A tyrosine stands out as the only aromatic residue at this site on a ParE-like toxin domain protein, part of a type II toxin-antitoxin system from Bacillota. The site also offers hydrophobic side chains on helices and strands, along with several acidic ones.

Target sequence: MNRQVPLKLEILPRAKRFFKSIRRDKELSQKFQKQIKNLQLNPSLGTLKSGDLGGVFSMDIRHNKVEYELAYCVEQLEDGKILLIILAGTRENFYNELKTYMKTTTRLKRH

Starting minibinder, 87 residues: MVTLEDVLEYLVLMRFLAPLIKDGEDKRKLSRLVKAAKELRRVVRKFKGKRTRRSRRIIRREFRKIRRGYRKLRREVIRKFRRRRRR

Computed backbone of the complex, before any changes:
């Protein structure tokens, strides 16, 4: 019997911040944990958003009539692949967080 | 201190930038940045918990080069992208 080994997991700081912010909603936290475990076994479960450089994927999570979104990719390392969780949030906040993340060079405004 | 997460973030930023690039020269610049970031990722992983004063200095220098190169390329790519959308 083949047992699939889950991908190792890395969670970037903005996604960590989101997971901390929902820690008291046990059901929502468990929904995210379950989906991340599923992605560690099969990262193709999400929707491809960008195919460049190995791709960026997303997955929707519905909880109490609120739509949440999880963005991730697979990063190829020398000793195997990892699942990289990039961002998570409500769909309404996701775009704003993505814009802020895209400006992670934020300290550097030329004057 | 430059962490593995810091380097991984820039590799993600490069993934977001890539679809906006149409110019061959800019694609080559991005490719070189990706290669440098992947090499730095390897080095940061290799020296996890084992960094000397010298290796910390080298890692910081290389990270700053990648960050500066990304920021410069991003500005030009975004400028070109906005021009293509003005019609």
């Amino acid at each position: 019997m083949n047992r699939q080994v889950p991908l190792k997991l890395e969670i970037l700081p903005r996604a960590k911040r989101f997971f901390k912010s929902i820690r008291r909603d046990k059901e929502l936290s468990q929904k995210f944990q379950k989906q991340i475990k599923n992605l560690q076994l099969n990262p193709s479960l999400g929707t491809l958003k960008s195919g460049d450089l190995g791709g960026v994927f997303s997955m929707d999570i519905r909880h109490n009539k609120v739509e949440y979104e999880l963005a991730y990719c697979v990063e190829q390392l020398e000793d195997g692949k990892i699942l990289l969780i990039i961002l998570a949030g409500t769909r309404e906040n996701f775009y704003n967080e993505l814009k802020t993340y895209m400006k992670t060079t934020t300290r550097l405004k030329r004057h | 201190m430059v962490t593995l997460e810091d380097v991984l973030e820039y590799l993600v930023l490069m993934r977001f930038l890539a679809p906006l690039i149409k110019d061959g020269e800019d694609k080559r610049k991005l490719s070189r940045l990706v290669k440098a970031a992947k090499e730095l990722r390897r080095v940061v992983r290799k020296f996890k918990g084992k960094r000397t004063r010298r290796s910390r200095r080298i890692i910081r220098r290389e990270f700053r080069k990648i960050r500066r190169g990304y920021r410069k390329l991003r500005r030009e790519v975004i400028r070109k992208f906005r021009r293509r959308r003005r019609r």

All structures and binding effects here come from computation, not experiment. Each mutant is made from the best design so far and compared with it, and its substitutions carry forward only if it does better.

## Mutant 1: L13P

Is L13P harmful or helpful to the complex with the target?

Result: Very harmful, the prediction says. Leu13, in the binder's first helix, rests against the target's Tyr101, while the mutant has no reliable bound position. Proline lacks the backbone NH that a helix needs, so it probably distorts the helix as well as removing the leucine contact.

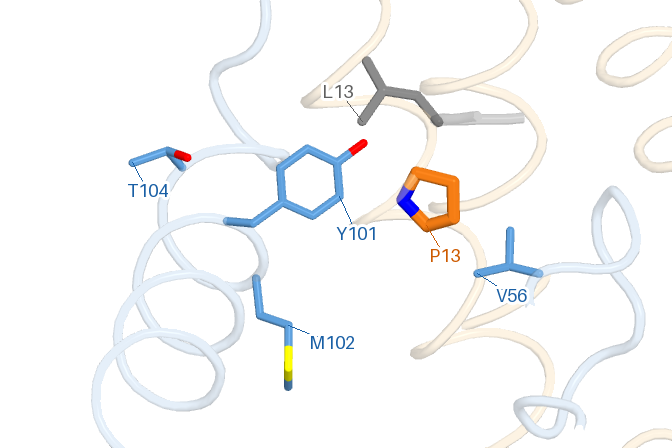
L13P, with the old side chain in gray, the new one in orange, and target residues Val56, Tyr101, Met102 and Thr104 in blue. Each close-up shows one of several predicted models, with close polar atoms joined by dashes; the text goes by what most predictions agree on, which may be fewer bonds.

## Mutant 2: L4V+E5K+R45K

In which direction does L4V+E5K+R45K push binding?

Result: Nowhere; predicted binding stays about level. Binder position 5 gives up the target's Pro13 and a salt bridge to Lys16, and position 4 loses a faint contact. Lys45 still pairs with target Asp79, but not Glu78, and sits near the like-charged Lys8. New links may compensate: binder Lys38 hydrogen-bonds to the backbone of target Gln76, and binder Arg41 moves its salt bridge from Glu75 to Asp79.

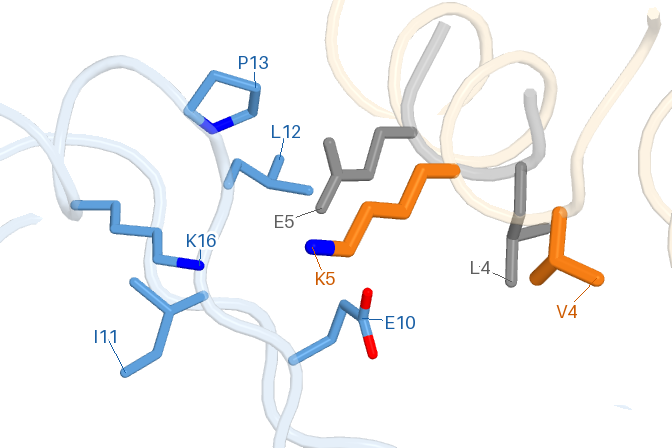
E5K and L4V beside target Glu10, Ile11, Pro13 and Lys16.

## Mutant 3: L8G+L11I+R15S

Does L8G+L11I+R15S reduce the binder's affinity for the target?

Result: Yes, predicted affinity drops sharply. Binder Leu8 lies against target Glu10, Glu75 and Leu84, while binder Arg15 makes backbone hydrogen bonds and a salt bridge to Glu75, which Leu11 only grazes. No convincing complex remains, plausibly because glycine and serine are too small to replace those contacts.

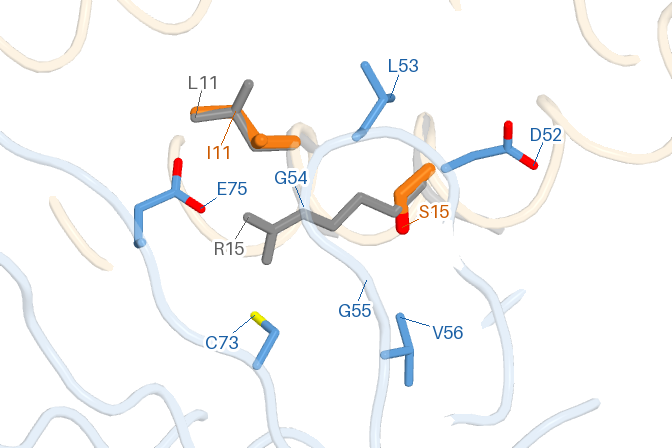
R15S and L11I, overlaid on the earlier pose, near target Leu53, Val56, Cys73 and Glu75.

## Mutant 4: Y70H

Does Y70H harm or help the complex?

Result: Neither; it is modelled as roughly neutral. Tyr70, on the binder's third helix, only brushes target Met102 and Thr105. Histidine settles against Thr105, as does binder Arg74, with no evident benefit.

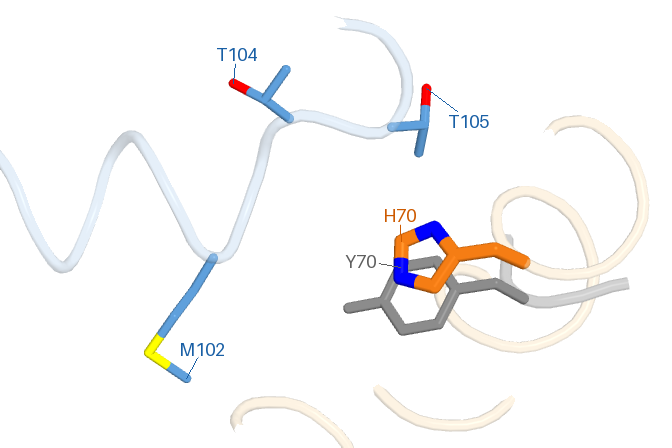
Y70H with target Met102, Thr104 and Thr105.

## Mutant 5: Y10D+A18Y+R71N

Which way does Y10D+A18Y+R71N move binding?

Result: Steeply downward in the prediction. Binder Ala18 sits against target Asp52 and Leu53, whereas Tyr10 and Arg71 hardly reach the target. The mutant cannot be placed with confidence. Tyrosine may be too bulky at position 18, but the three effects cannot be separated.

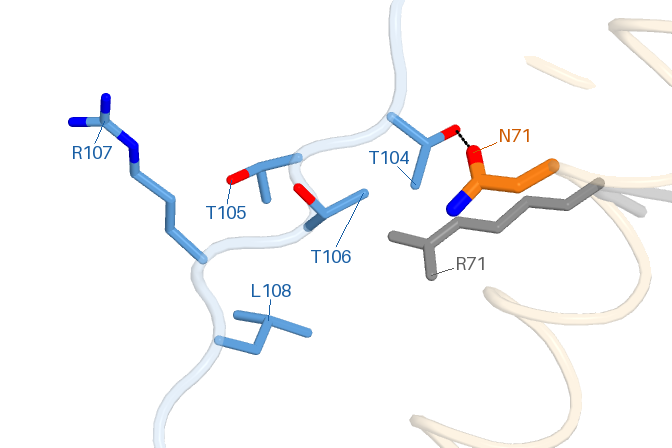
R71N near target Thr105, Thr106 and Arg107.

## Mutant 6: V12M+L30V+R71H

Does V12M+L30V+R71H lower affinity?

Result: Yes, computed affinity falls a long way. Binder Val12 meets Ile86 on a target strand, while binder Leu30 and Arg71 make glancing contacts. The mutant finds no dependable fit. A longer side chain at position 12 could crowd the interface, although the other substitutions may contribute.

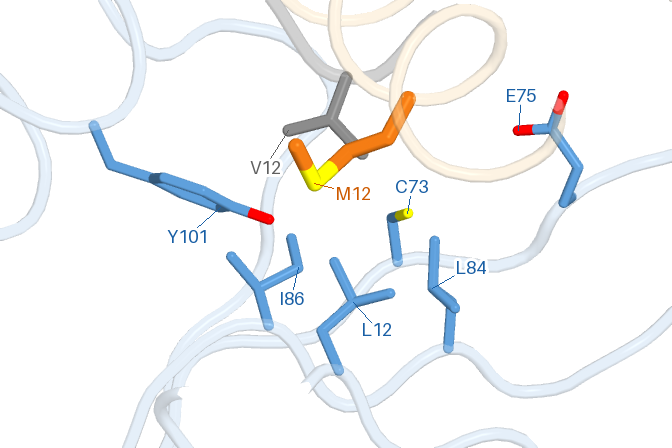
V12M among target Leu12, Leu84, Ile86 and Tyr101.

## Mutant 7: R41E+R74V+R75F

Is R41E+R74V+R75F helpful or harmful?

Result: Strongly harmful to the modelled complex. Arg41, on the binder's second helix, pairs with target Glu75 and contacts Gln76 and Leu77; the other two arginines make little or no contact. The mutant's placement is uncertain. Glutamate may be repelled by this acidic stretch, though it is not tested alone.

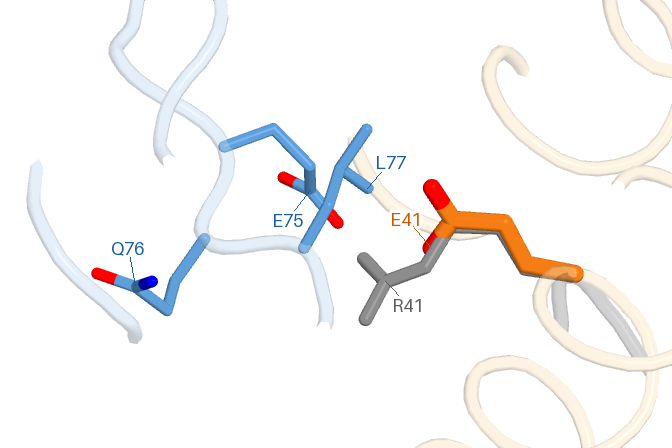
R41E, overlaid on the earlier pose, beside target Glu75, Gln76 and Leu77.

## Mutant 8: E5M

In which direction does E5M push binding?

Result: Upward, by prediction. Binder Glu5 touches target Pro13 and forms a salt bridge with Lys16. Methionine instead lies against target Glu10 and Leu12, suggesting that nonpolar packing is worth more here than the charge pair. That fits the earlier lysine, which only skims this strand. E5M is carried forward.

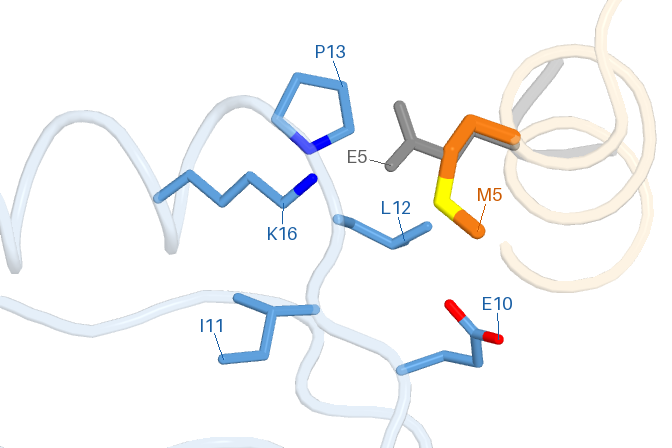
E5M with target Glu10, Leu12, Pro13 and Lys16.

## Mutant 9: M14W+R15I+R74Q

Does M14W+R15I+R74Q weaken binding?

Result: Yes, binding is expected to be much weaker. Binder Met14 and Arg74 are marginal at the interface, but Arg15 hydrogen-bonds to the backbones of target Leu53 and Val74 and pairs with Glu75. Isoleucine's side chain can do none of this, which may be why no credible complex emerges.

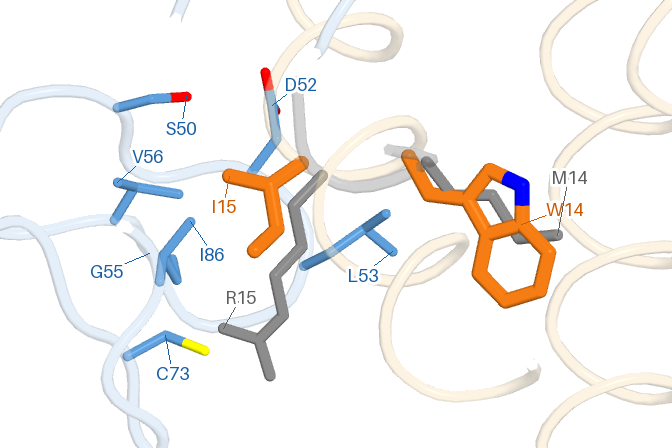
R15I and M14W, overlaid on the earlier pose, near target Asp52, Leu53, Val56 and Cys73.

## Mutant 10: K46R

Is K46R good or bad for the complex?

Result: Neither; the prediction hardly changes. Binder position 46 has no lasting contact with the target as lysine or arginine, and the swap preserves its charge.

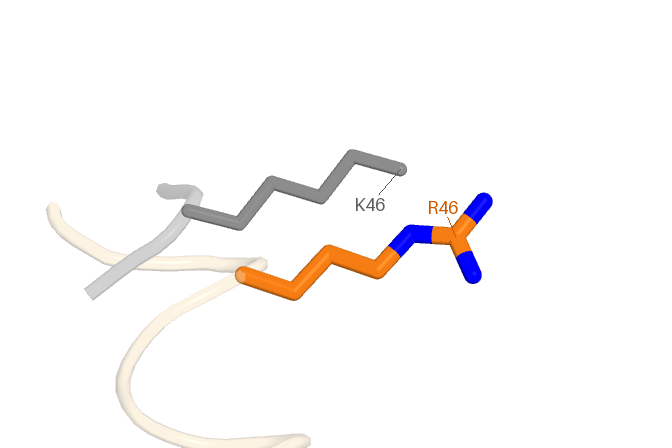
K46R, with no target residue close enough to draw.

## Mutant 11: K38Y

Where does K38Y send binding?

Result: Far downward, as computed. Binder Lys38 has no consistent target contact in the best design so far, yet tyrosine leaves the binder without a well-defined position. The contacts do not explain this loss.

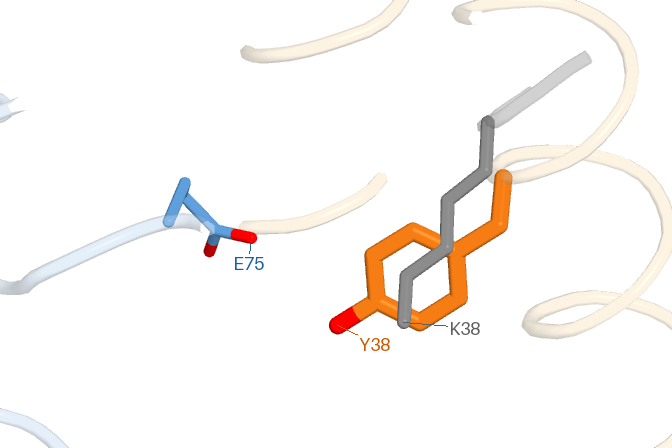
K38Y near target Glu75.

## Mutant 12: R15I

Does R15I alone reduce affinity?

Result: Yes, predicted affinity decreases greatly. Besides its polar bonds, binder Arg15 lies along target Leu53, Val56 and Cys73. Isoleucine by itself is enough to lose a trustworthy complex, so the position seems to need arginine's reach and charged tip.

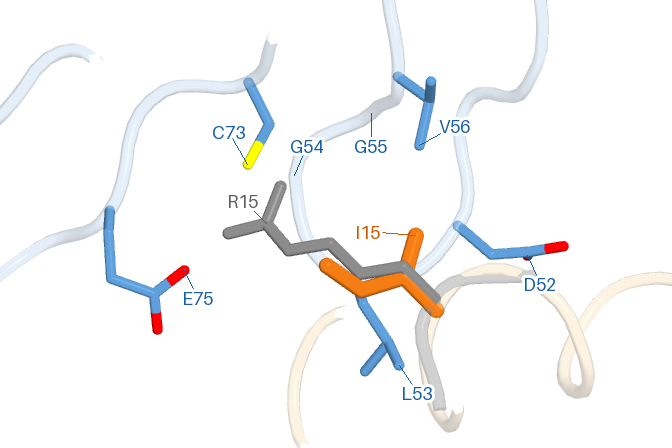
R15I, overlaid on the earlier pose, with target Leu53, Val56, Cys73 and Glu75.

## Mutant 13: L11V+V12I+L30I

Does L11V+V12I+L30I help or harm the complex?

Result: It harms the predicted complex badly. Binder Val12 nestles among target Leu12, Ile86 and Tyr101, while the two substituted leucines are peripheral. Even these conservative swaps leave no reliable arrangement. Both mutants that enlarge Val12 fare poorly, hinting at a tight space, but neither isolates it.

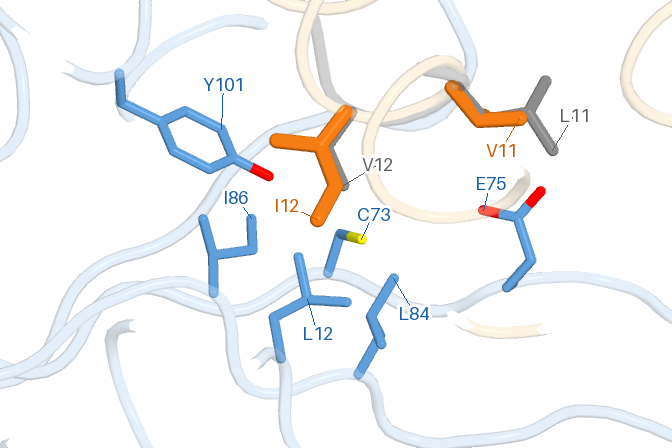
V12I and L11V, overlaid on the earlier pose, near target Leu12, Glu75, Ile86 and Tyr101.

## Mutant 14: E9K

Which way does E9K push binding?

Result: Sharply downward in the model. Binder Glu9 rests on target Leu12, Pro13 and Tyr101, and with lysine the binding mode becomes uncertain. No salt bridge is lost, so the cause is unclear, though the reversed charge may suit these surroundings poorly.

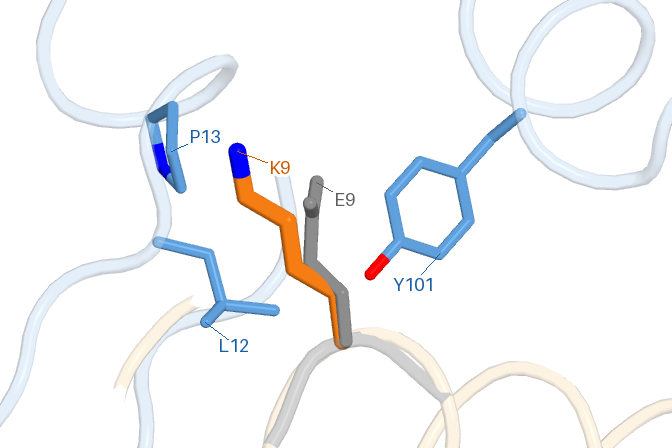
E9K, overlaid on the earlier pose, with target Leu12, Pro13 and Tyr101.

## Mutant 15: M1P+L20K+R41Y

Does M1P+L20K+R41Y cost the binder affinity?

Result: No, predicted affinity increases. Binder Tyr41 keeps contact with target Leu77 but gives up arginine's bonds to Glu75 and Gln76. Binder Pro1 and Lys20 gain light contacts with target Arg110 and Asp52, respectively.

The whole binder also shifts: its Arg15 leaves target Leu53 for Gly55, its Pro19 meets Gly54, and its Glu9 loses Leu12. This mutant alone cannot show which substitution matters most. All three are carried forward.

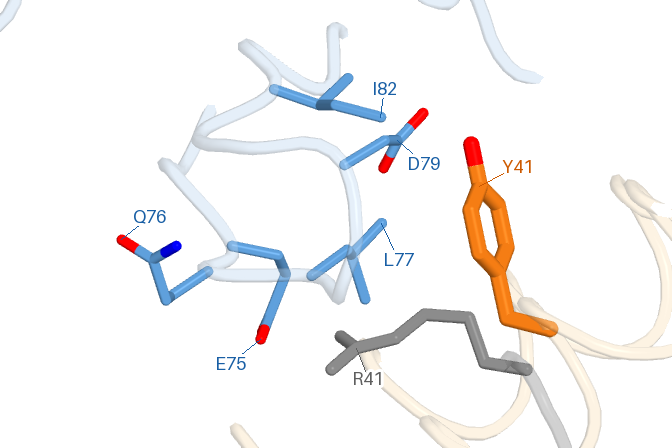
R41Y beside target Glu75, Gln76, Leu77 and Asp79.

## Mutant 16: F16M

Is F16M harmful or helpful to the complex?

Result: Helpful, according to the prediction. Binder Met16 touches the same target residues as phenylalanine: Val56, Leu98, Tyr101 and Met102. A flexible chain may fit this hydrophobic patch better than a rigid ring, and binder Arg45 also gains a salt bridge to target Glu78. F16M is carried forward.

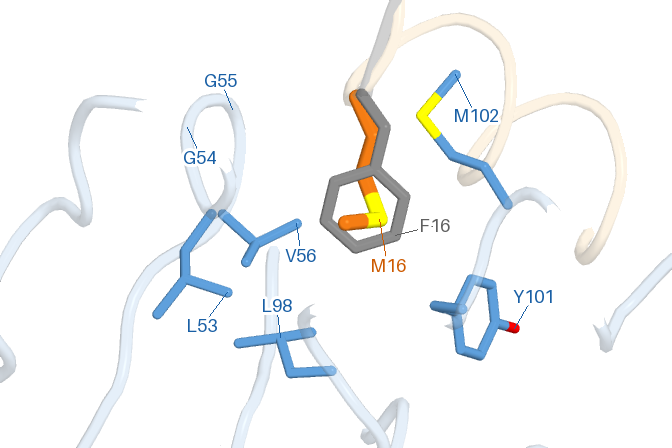
F16M among target Val56, Leu98, Tyr101 and Met102.

## Mutant 17: Y41R

In which direction does Y41R push binding?

Result: Downward, by a large computed margin. Binder Tyr41 by now lies along target Leu77, Glu78 and Asp79 and hydrogen-bonds to Asp79. Arginine recovers its bonds to Glu75 and Gln76, but binder Lys20 and Lys38 lose their hydrogen bonds to the target backbone. This reversal supports tyrosine in the current design, perhaps because it seats the whole binder better.

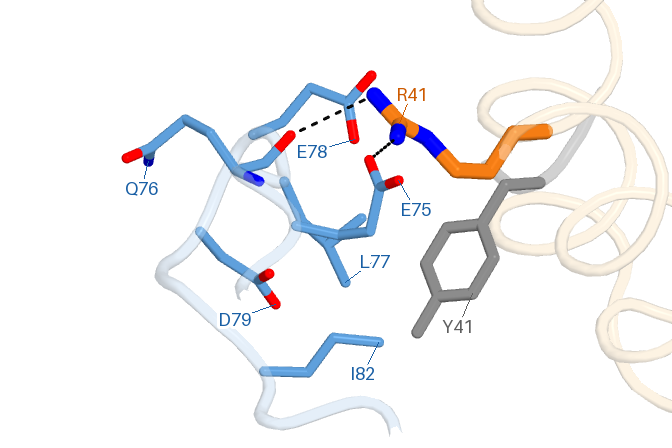
Y41R with target Glu75, Gln76, Leu77, Glu78 and Asp79.

## The best design

The best design overall carries M1P+E5M+F16M+L20K+R41Y. It is predicted to bind far better than the start, and its interface is modelled with confidence.

Final sequence: PVTLMDVLEYLVLMRMLAPKIKDGEDKRKLSRLVKAAKELYRVVRKFKGKRTRRSRRIIRREFRKIRRGYRKLRREVIRKFRRRRRR

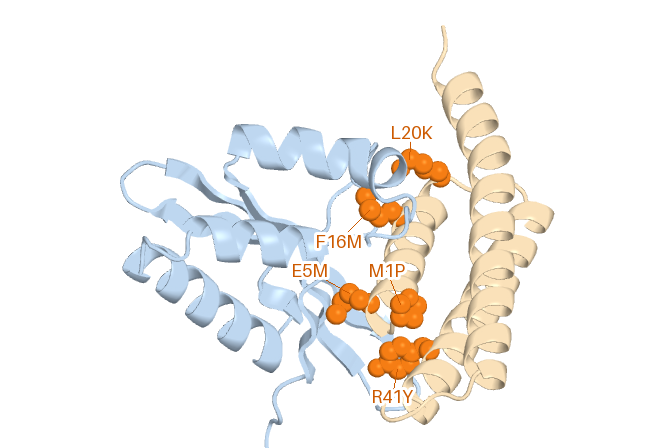
The final complex, with the target in pale blue, the binder in pale orange and side chains that differ from the start as orange spheres.

## What this target wants

The predictions favor a first helix with a well-fitted nonpolar face. Binder Met5 and Leu8 cover the target strand around Glu10 and Leu12, binder Val12 meets Ile86 and Tyr101, and binder Leu13 and Met16 lie against Tyr101 and Met102. Methionine does better than glutamate at position 5 and phenylalanine at 16. This helix should also keep Glu9, which rests on target Pro13, and Arg15, which reaches target Glu75 and the Val74 backbone.

On the second helix, the predictions favor Tyr41 against the target's Leu77 to Asp79 loop. Beside it, binder Lys38 bonds to the backbone of target Gln76, and binder Arg45 pairs with the loop's acids.

They argue against proline at binder position 13, lysine at 9, tyrosine at 38 and the loss of Arg15. More tentatively, since these changes come only in combinations, they discourage extra bulk at 12 or 18, glycine at 8 and a negative charge at 41.